# Side-chain changes in a minibinder against a bacterial RidA family protein

Target, a bacterial RidA family protein: MSSSQHPYSLAFEKDGVVYISGATSIDYATHQPVEGDAQAVDAALDEVERRLRSVGLELRHIVKATYFLVDLGLREHANRQFETRFQDPRPARTVVGVAANPYGGKCVIDVIAHR

Starting minibinder: NEEEKELEDEIVYGVRVYLAKAKRERNPEFIDYLKRLRAEYSSSKVLRKYFDRLISLYKEFLQ

A model of the two together, with the target as the first chain:
């Protein structure tokens, strides 16, 4: 049972499958949105990575990623990120445009990882 | 403005390549490199915040 300041788990593992809650492109000390397009996409994945490491996993364990972008022009940054942060075979990916993300973040990423 | 955004993007992507190498080597001197970049690009609020965040993340990684 997860003890949390949230009404949900940041990372939830069952039968070797780890589900990471959507990581928003914010500074987690201030909850302010990260400015800059590449920087926001970068920040969201860095937070995913931090949550994975808290349960002993790394980015290479990701099998599926979903990107929630307030502007689909950000998709080019997600593509460059996939090319530089993941090795083949890269995770399956969904990208979708949304009206807004929590805290005004430009990007939210959630992932499913396998141990 | 478009030229400035493109420059910022290039800097972000370039730093990420060196960060990957620094992580593989667990190189503590990479923090000093990030601080020098922060100073060099101190007129950009966006890049200052970016480098501050990377410095914090890299320190946490080394722990």
């Amino acid at each position: 049972m997860s003890s949390s300041q949230h009404p949900y788990s940041l990372a939830f593992e069952k039968d070797g499958v780890v589900y990471i809650s959507g990581a928003t492109s914010i500074d987690y000390a201030t909850h302010q949105p990260v400015e800059g397009d590449a920087q926001a996409v970068d920040a969201a994945l860095d937070e995913v990575e931090r949550r994975l490491r808290s349960v002993g996993l790394e980015l290479r364990h990701i099998v599926k990623a979903t990107y929630f972008l307030v502007d689909l022009g950000l998709r080019e940054h997600a593509n460059r990120q996939f090319e530089t942060r993941f090795q083949d075979p890269r995770p399956a990916r969904t990208v979708v445009g949304v009206a807004a993300n929590p805290y005004g973040g430009k990007c939210v990423i959630d992932v499913i990882a396998h141990r | 403005n478009e030229e400035e955004k493109e420059l910022e993007d290039e800097i972000v992507y370039g730093v990420r390549v060196y960060l990957a190498k620094a992580k593989r080597e667990r190189n503590p001197e990479f923090i000093d490199y990030l601080k020098r970049l922060r100073a060099e690009y101190s007129s950009s609020k966006v890049l200052r915040k970016y480098f501050d965040r990377l410095i914090s993340l890299y320190k946490e990684f080394l722990q």

All structures here, and all verdicts on whether binding rises, falls or holds, are computed rather than measured.

## The binder's first and third helices

Round 1. Binder Val17, in helix 1, has no steady contact with the target. Would you keep the p.Val17Lys variant or drop it?

Prediction: Drop it; modelled binding suffers, and the starting design remains the reference, the design each new variant is built on and compared with. The variant has no reliable bound arrangement, and the contacts do not explain why.

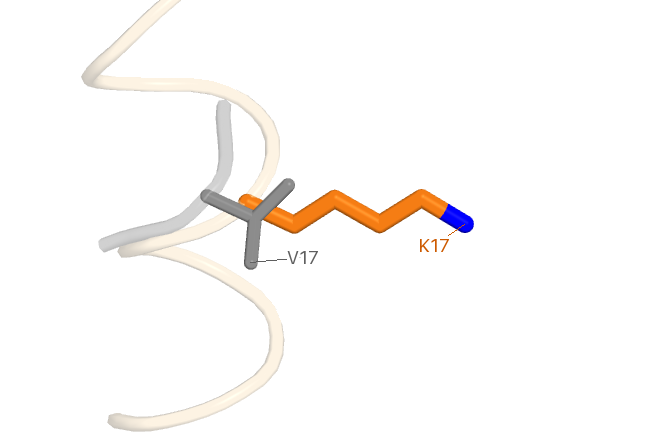
Close-up of p.Val17Lys laid onto the reference pose, old side chain gray and new orange, with no target residue (otherwise blue) near enough to draw. These views use one predicted model apiece and draw its polar contacts as dashes; the text follows the consensus of the predictions, so the two can differ.

Round 2. Binder Lys5 forms a salt bridge with target Asp37, binder Arg16 bridges to target Asp42 and Asp46, and binder Tyr50 lies against target Gln39 and hydrogen-bonds to Asp42. Does combining p.Lys5Gln, p.Arg16Asp and p.Tyr50Asn impair binding?

Prediction: Yes, computed binding is impaired, and the variant cannot be placed with confidence. An aspartate facing the target's aspartates is probably repelled, though any of the three changes could contribute.

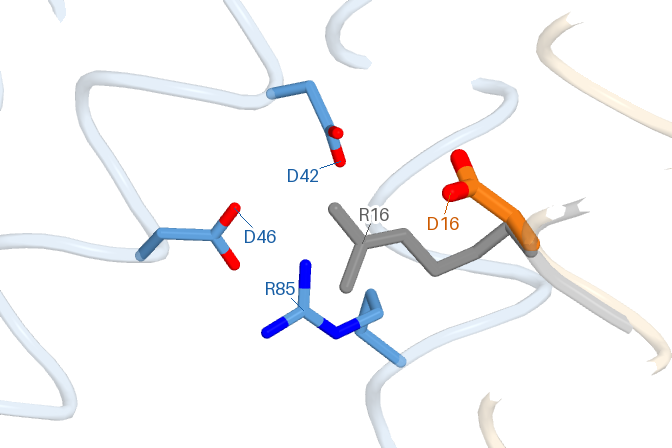
Change p.Arg16Asp laid onto the reference pose, with target Asp42, Asp46 and Arg85.

Round 3. Binder Tyr13 touches target Ala38 and Arg80 and hydrogen-bonds to His77. Binder Arg16 pairs with the target's aspartates, and binder Val46 rests on target Glu35. How do p.Tyr13Ser, p.Arg16Glu and p.Val46Ala together alter binding?

Prediction: They erode modelled binding, and no dependable complex emerges. Position 16 again offers acid to acid while two other side chains shrink, so both repulsion and lost packing are plausible.

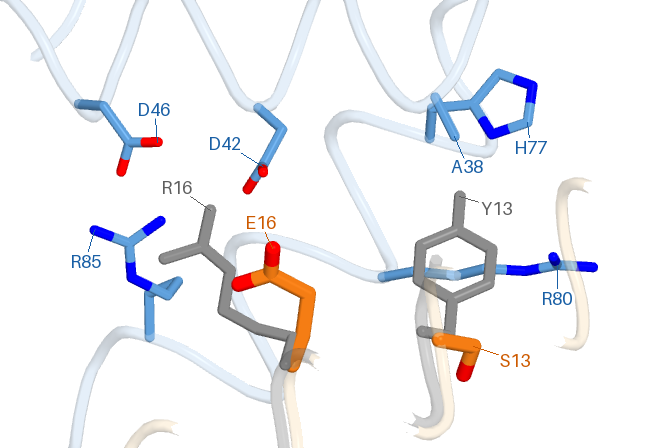
Changes p.Arg16Glu and p.Tyr13Ser laid onto the reference pose, with target Ala38, Asp42, Asp46, His77, Arg80 and Arg85.

## The target loop at Glu35

Round 4. Binder Lys49, in helix 3, forms a salt bridge with target Glu35. Does p.Lys49Leu weaken or strengthen the binder's grip?

Prediction: It weakens the expected grip and leaves the binder's placement uncertain. Leucine cannot pair with glutamate and may suit this polar spot poorly, but the cause is not established.

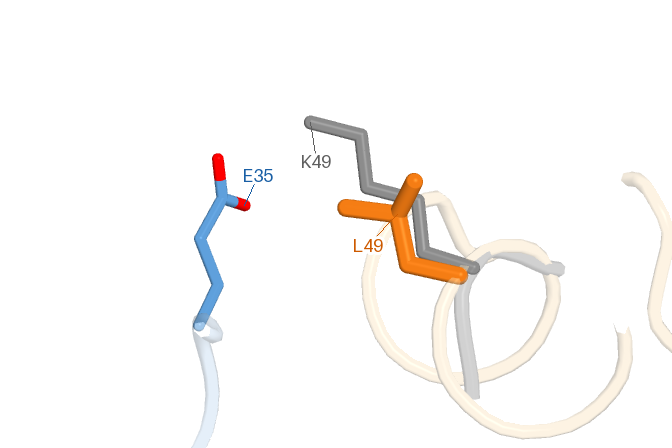
Change p.Lys49Leu laid onto the reference pose, with target Glu35.

Round 5. Binder Val46, a helical turn from Lys49, rests against target Glu35. Gain, loss or no change from p.Val46Asp?

Prediction: Essentially no change in computed binding, so the reference stays. The new aspartate only grazes target Glu35, Gly36 and Gln39, and binder Lys49 loses its salt bridge. That bridge therefore seems dispensable, and its loss alone is unlikely to explain round 4.

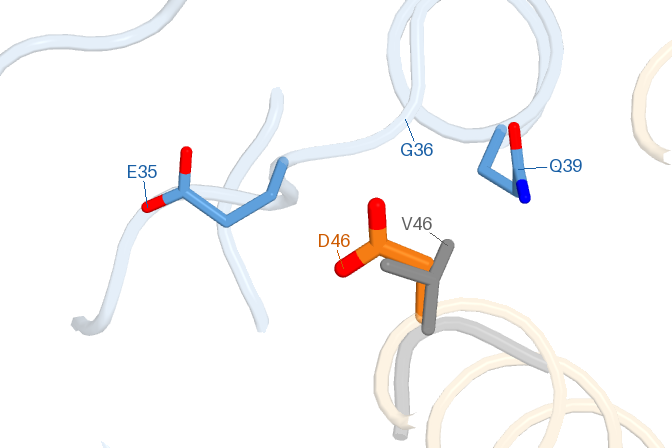
Change p.Val46Asp, with target Glu35, Gly36 and Gln39.

## Around the target's aspartates

Round 6. Binder Val12 sits against target Ala38 and Gln39, binder Arg16 pairs with target Asp42 and Asp46, and binder Lys45 brushes target Glu35. Would you keep or drop a variant with p.Val12Ala, p.Arg16His and p.Lys45Arg?

Prediction: Drop it; binding is expected to suffer, and no convincing pose is found. Alanine and histidine may be too short to preserve the earlier contacts, but the three effects cannot be separated.

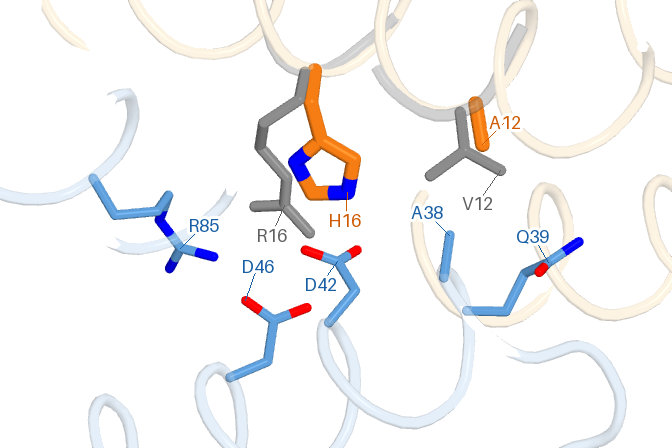
Changes p.Arg16His and p.Val12Ala laid onto the reference pose, with target Ala38, Gln39, Asp42, Asp46 and Arg85.

Round 7. Besides its salt bridges, binder Arg16 presses against the similarly charged target Arg85. In helix 3, binder Leu54 hardly reaches target Asp46, and binder Ser56 has no steady partner. Does combining p.Arg16Met, p.Leu54Lys and p.Ser56Arg impair binding?

Prediction: No, it greatly improves predicted binding, and this variant becomes the reference. Binder Met16 nestles against target Asp42 and Gln81. Binder Lys54 takes over the bridges to target Asp42 and Asp46, although it too lies near Arg85. Binder Arg56 reaches a target loop, pairing with Asp27 and touching Ala29.

Elsewhere, binder Glu8 gains a hydrogen bond to target Gln39 and binder Val17 meets target Thr84, while binder Arg53 gives up its bridge to target Asp42. The acidic patch may be better served from helix 3, with a neutral side chain at 16, but no single change can claim the gain.

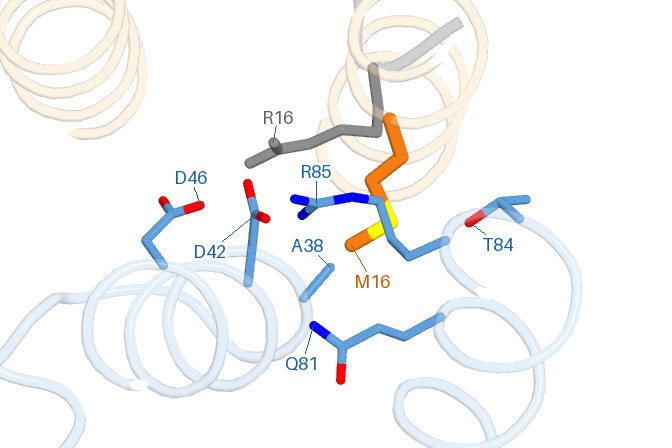
Change p.Arg16Met, with target Ala38, Asp42, Asp46, Gln81, Thr84 and Arg85.

Round 8. Binder Arg56 now pairs with target Asp27 and leans on Ala29. How does p.Arg56Glu alter binding?

Prediction: It sharply erodes computed binding. The glutamate finds no lasting contact, and binder Arg53 no longer rests on target Asp27. The charge reversal probably turns attraction into repulsion, suggesting that this loop favors a positive partner.

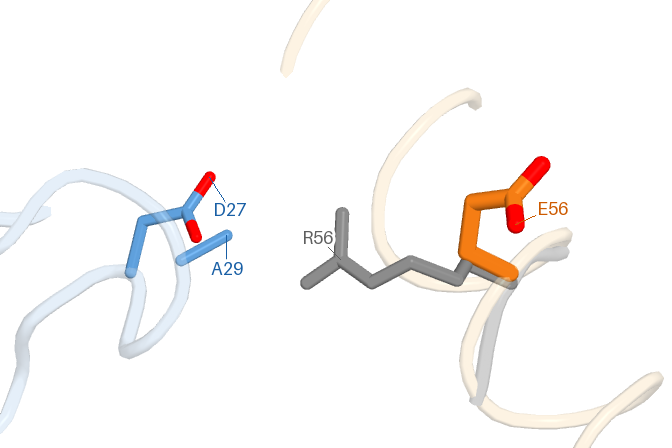
Change p.Arg56Glu, with target Asp27 and Ala29.

## Around target Gln39 and Asp46

Round 9. Binder Glu8 hydrogen-bonds to target Gln39, which binder Leu47 just brushes. Binder Tyr13 hydrogen-bonds to target His77 and lies against Arg80. Do p.Glu8Asp, p.Tyr13Phe and p.Leu47Ile together weaken or strengthen the grip?

Prediction: They weaken the modelled grip greatly. Binder Asp8 and Ile47 scarcely reach target Gln39, while binder Phe13 contacts target Ala38, His77 and Arg80 but has no hydroxyl to offer. Binder Val17 also leaves target Thr84. The lost hydrogen bonds may matter most, and new salt bridges, from binder Glu10 to target Arg80 and binder Arg53 to target Asp42, do not compensate.

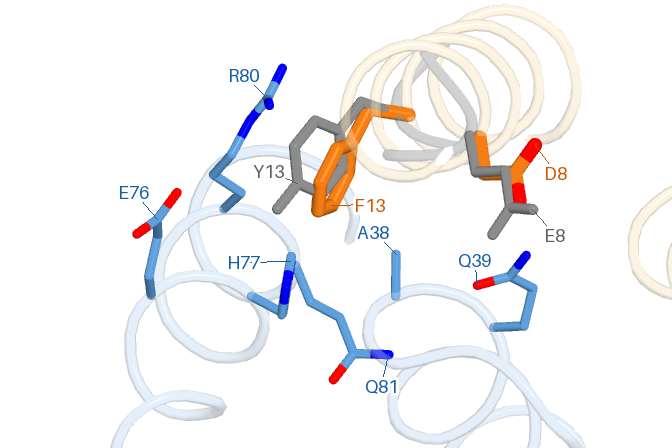
Changes p.Tyr13Phe and p.Glu8Asp, with target Ala38, Gln39, Glu76, His77, Arg80 and Gln81.

Round 10. Binder Leu57, in helix 3, lies against target Asp46. Gain, loss or no change from p.Leu57Asn?

Prediction: A loss in expected binding. Asparagine only skims target Asp46, and binder Glu8 loses its hydrogen bond, though binder Arg53 picks up target Val34. Leucine's nonpolar bulk seems to fit better here, even beside a charged residue.

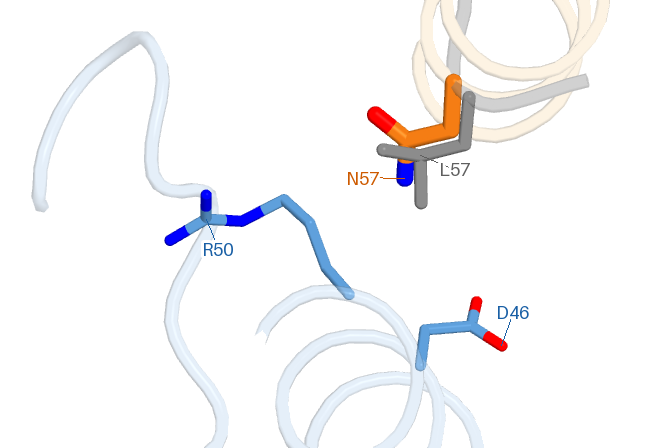
Change p.Leu57Asn, with target Asp46 and Arg50.

Round 11. Binder Leu47 grazes target Gln39, binder Tyr50 rests on that glutamine and hydrogen-bonds to target Asp42, and binder Lys54 bridges to target Asp42 and Asp46. Would you keep or drop a variant with p.Leu47Glu, p.Tyr50Ser and p.Lys54Tyr?

Prediction: Drop it; predicted binding suffers badly, with no trustworthy pose. Together the changes remove an aromatic contact at 50 and make helix 3 more negative opposite an acidic surface, a likely mismatch.

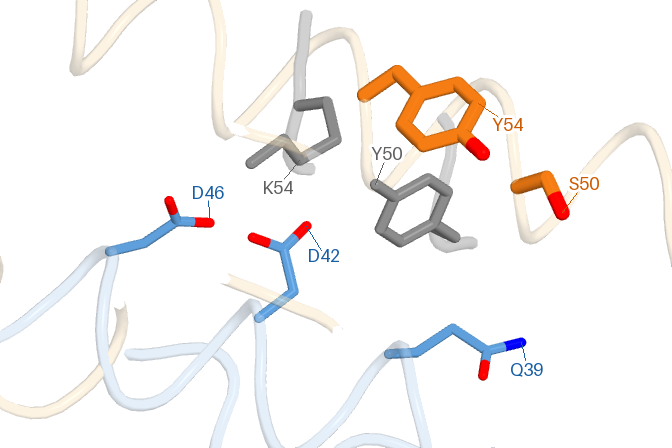
Changes p.Lys54Tyr and p.Tyr50Ser laid onto the reference pose, with target Gln39, Asp42 and Asp46.

Round 12. Binder Glu8 hydrogen-bonds to target Gln39, and binder Val46 touches target Glu35. Binder Arg53 lies across target Asp27 and Ala43 and pairs with Asp46. Does combining p.Glu8Gln, p.Val46Ile and p.Arg53Gln impair binding?

Prediction: Yes, computed binding is severely impaired. Binder Ile46 still touches target Glu35, but binder Gln8 hardly meets target Gln39, and binder Gln53 retains only target Asp27. The lost salt bridge and hydrogen bond are plausible causes, though neither is isolated.

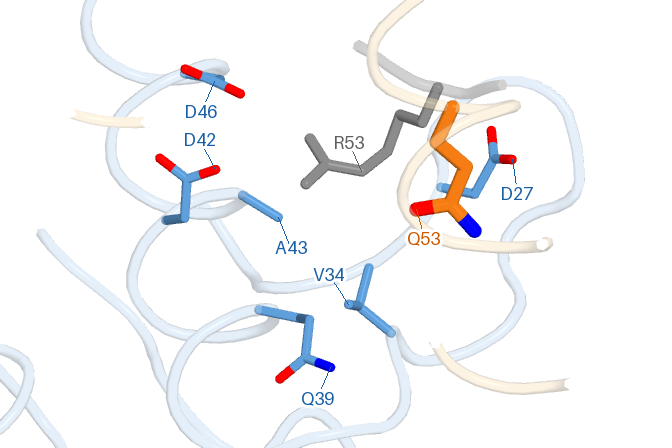
Change p.Arg53Gln, with target Asp27, Val34, Gln39, Asp42, Ala43 and Asp46.

Round 13. Binder Lys5 and Arg56 pair with target Asp37 and Asp27 respectively, and binder Val12 fits against target Ala38 and Gln39. How do p.Lys5Arg, p.Val12Tyr and p.Arg56Ile together alter binding?

Prediction: They erode modelled binding heavily, leaving the bound arrangement in doubt. Tyrosine may be too large for position 12, and isoleucine cannot supply the charge that appeared useful at 56 in round 8.

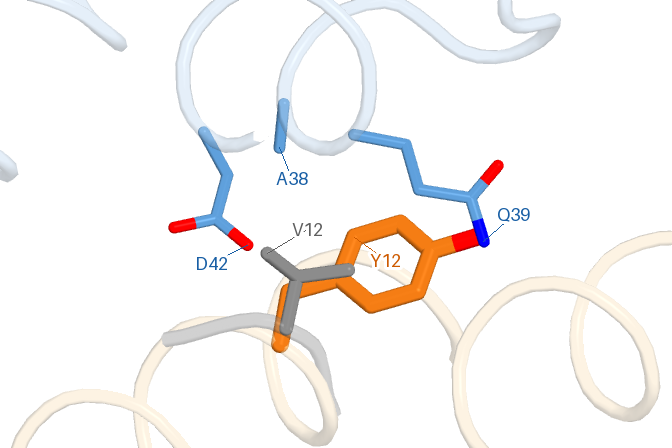
Change p.Val12Tyr, with target Ala38, Gln39 and Asp42.

## Along the target helix from Glu76 to Arg85

Round 14. Binder Ala20, in helix 1, makes only glancing contact with target Thr84. Does p.Ala20Val weaken or strengthen the grip?

Prediction: It strengthens the predicted grip, and the variant becomes the reference. Valine settles against target Thr84 and Arg85, probably filling space that alanine leaves open. Binder Val17 gives up its contact with target Thr84, and binder Lys54 is no longer close to the like charge of target Arg85, which may also help.

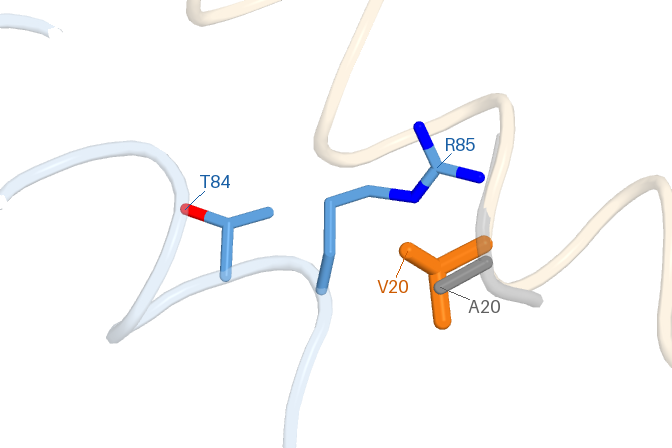
Change p.Ala20Val, with target Thr84 and Arg85.

Round 15. Binder Asp9 touches target His77 near the similarly charged Glu76. Binder Val12 meets target Ala38 and Gln39, and binder Tyr13 engages target His77 and Arg80. Gain, loss or no change from p.Asp9His, p.Val12Tyr and p.Tyr13Met together?

Prediction: A large loss in computed binding, with no reliable placement. Any relief from removing the negative charge at 9 is presumably outweighed, perhaps by crowding at 12 or the missing hydroxyl at 13.

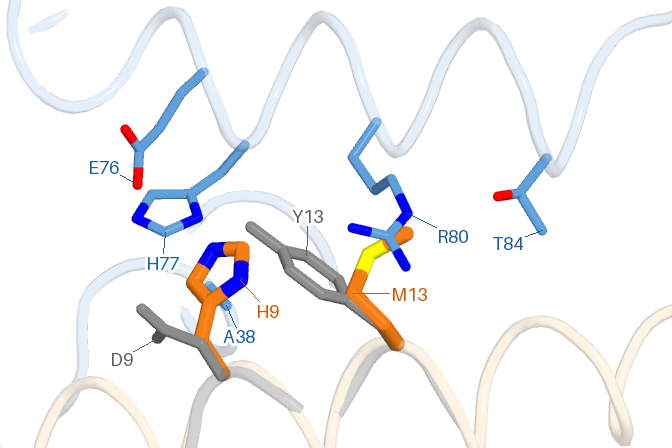
Changes p.Tyr13Met and p.Asp9His laid onto the reference pose, with target Ala38, Glu76, His77, Arg80 and Thr84.

Round 16. Binder Leu19 brushes target Arg85, binder Val46 rests on target Glu35, and binder Lys54 pairs with target Asp42 and Asp46. Would you keep or drop a variant with p.Leu19Glu, p.Val46Ser and p.Lys54Gln?

Prediction: Drop it; expected binding suffers greatly. Binder Glu19 brings negative charge near both target aspartates, which binder Gln54 only grazes. Binder Tyr50 loses its hydrogen bond and Lys49 its bridge. Poor charge matching at the acidic patch probably outweighs the new contacts, which include a hydrogen bond from binder Ser46 to target Gln39.

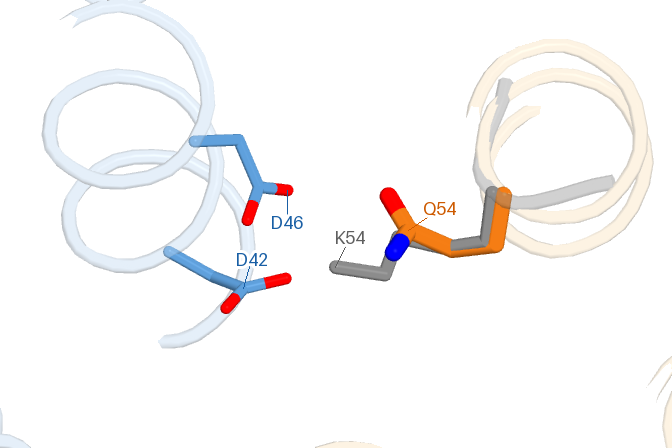
Change p.Lys54Gln, with target Asp42 and Asp46.

## The target stretch from Glu35 to Gln39

Round 17. Binder Val12, in helix 1, sits against target Ala38 and Gln39. Does p.Val12Ile impair binding?

Prediction: Yes, modelled binding is impaired. Isoleucine touches the same residues, so the contacts alone do not explain the result. A tight size requirement would be consistent with the losses of the alanine and tyrosine variants, although those carry other changes too.

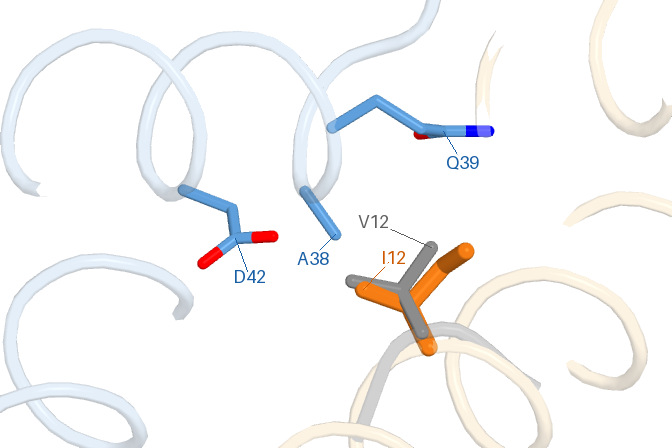
Change p.Val12Ile, with target Ala38, Gln39 and Asp42.

Round 18. Binder Val46, in helix 3, leans on target Glu35. How does p.Val46Lys alter binding?

Prediction: It leaves computed binding about as is, and the reference stays. The new lysine rests against target Glu35 without forming a salt bridge, and binder Lys49 loses its own. Since aspartate is also tolerated, position 46 appears largely indifferent to charge.

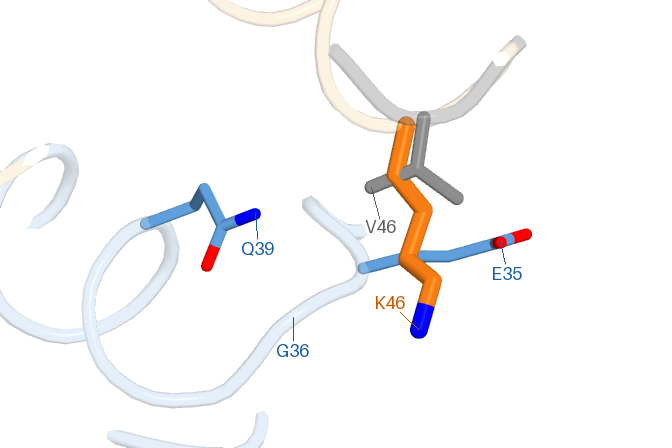
Change p.Val46Lys, with target Glu35, Gly36 and Gln39.

## The whole interface

The best design overall is the reference from round 14, which carries p.Arg16Met, p.Ala20Val, p.Leu54Lys and p.Ser56Arg. It is predicted to bind far better than the starting design, and its interface is modelled with confidence.

Final minibinder: NEEEKELEDEIVYGVMVYLVKAKRERNPEFIDYLKRLRAEYSSSKVLRKYFDRKIRLYKEFLQ

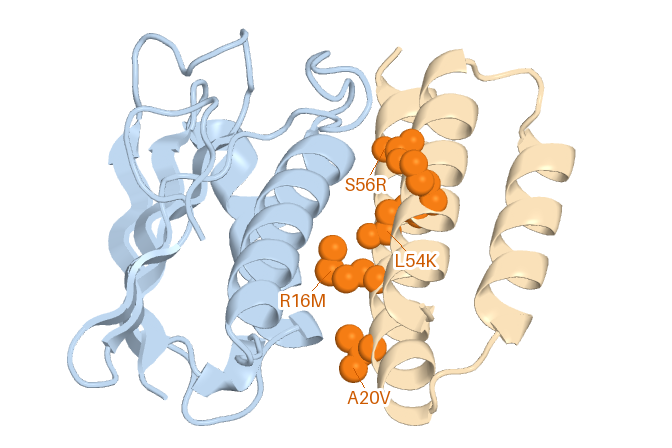
The whole final complex, with the target pale blue, the binder pale orange and the side chains that differ from the start as orange spheres.

On binder helix 3, the predictions favor long, positive side chains facing the target's acids: Arg53 toward target Asp46, Lys54 toward target Asp42 and Asp46, and Arg56 toward target Asp27. Of these, only position 56 is tested alone. Beside them, the favored designs keep nonpolar bulk at binder Leu57 and a hydrogen-bonding aromatic ring at Tyr50.

On binder helix 1, the predictions favor closely fitted nonpolar side chains: Val12 against target Ala38 and Gln39, and binder Met16 and Val20 against target Thr84 and Arg85. Single changes support both valines. The evidence for Met16, and for the hydrogen bonds from binder Glu8 to target Gln39 and binder Tyr13 to target His77, comes from combined changes.

Binder position 46 accepts either charge, and the salt bridge to target Glu35 appears optional, although leucine at binder position 49 is disfavored, as is lysine at 17. Above all, the predictions argue against acidic side chains at binder positions 16, 19 and 56, against removing positive charge at 53, 54 or 56, and against altering the size of Val12.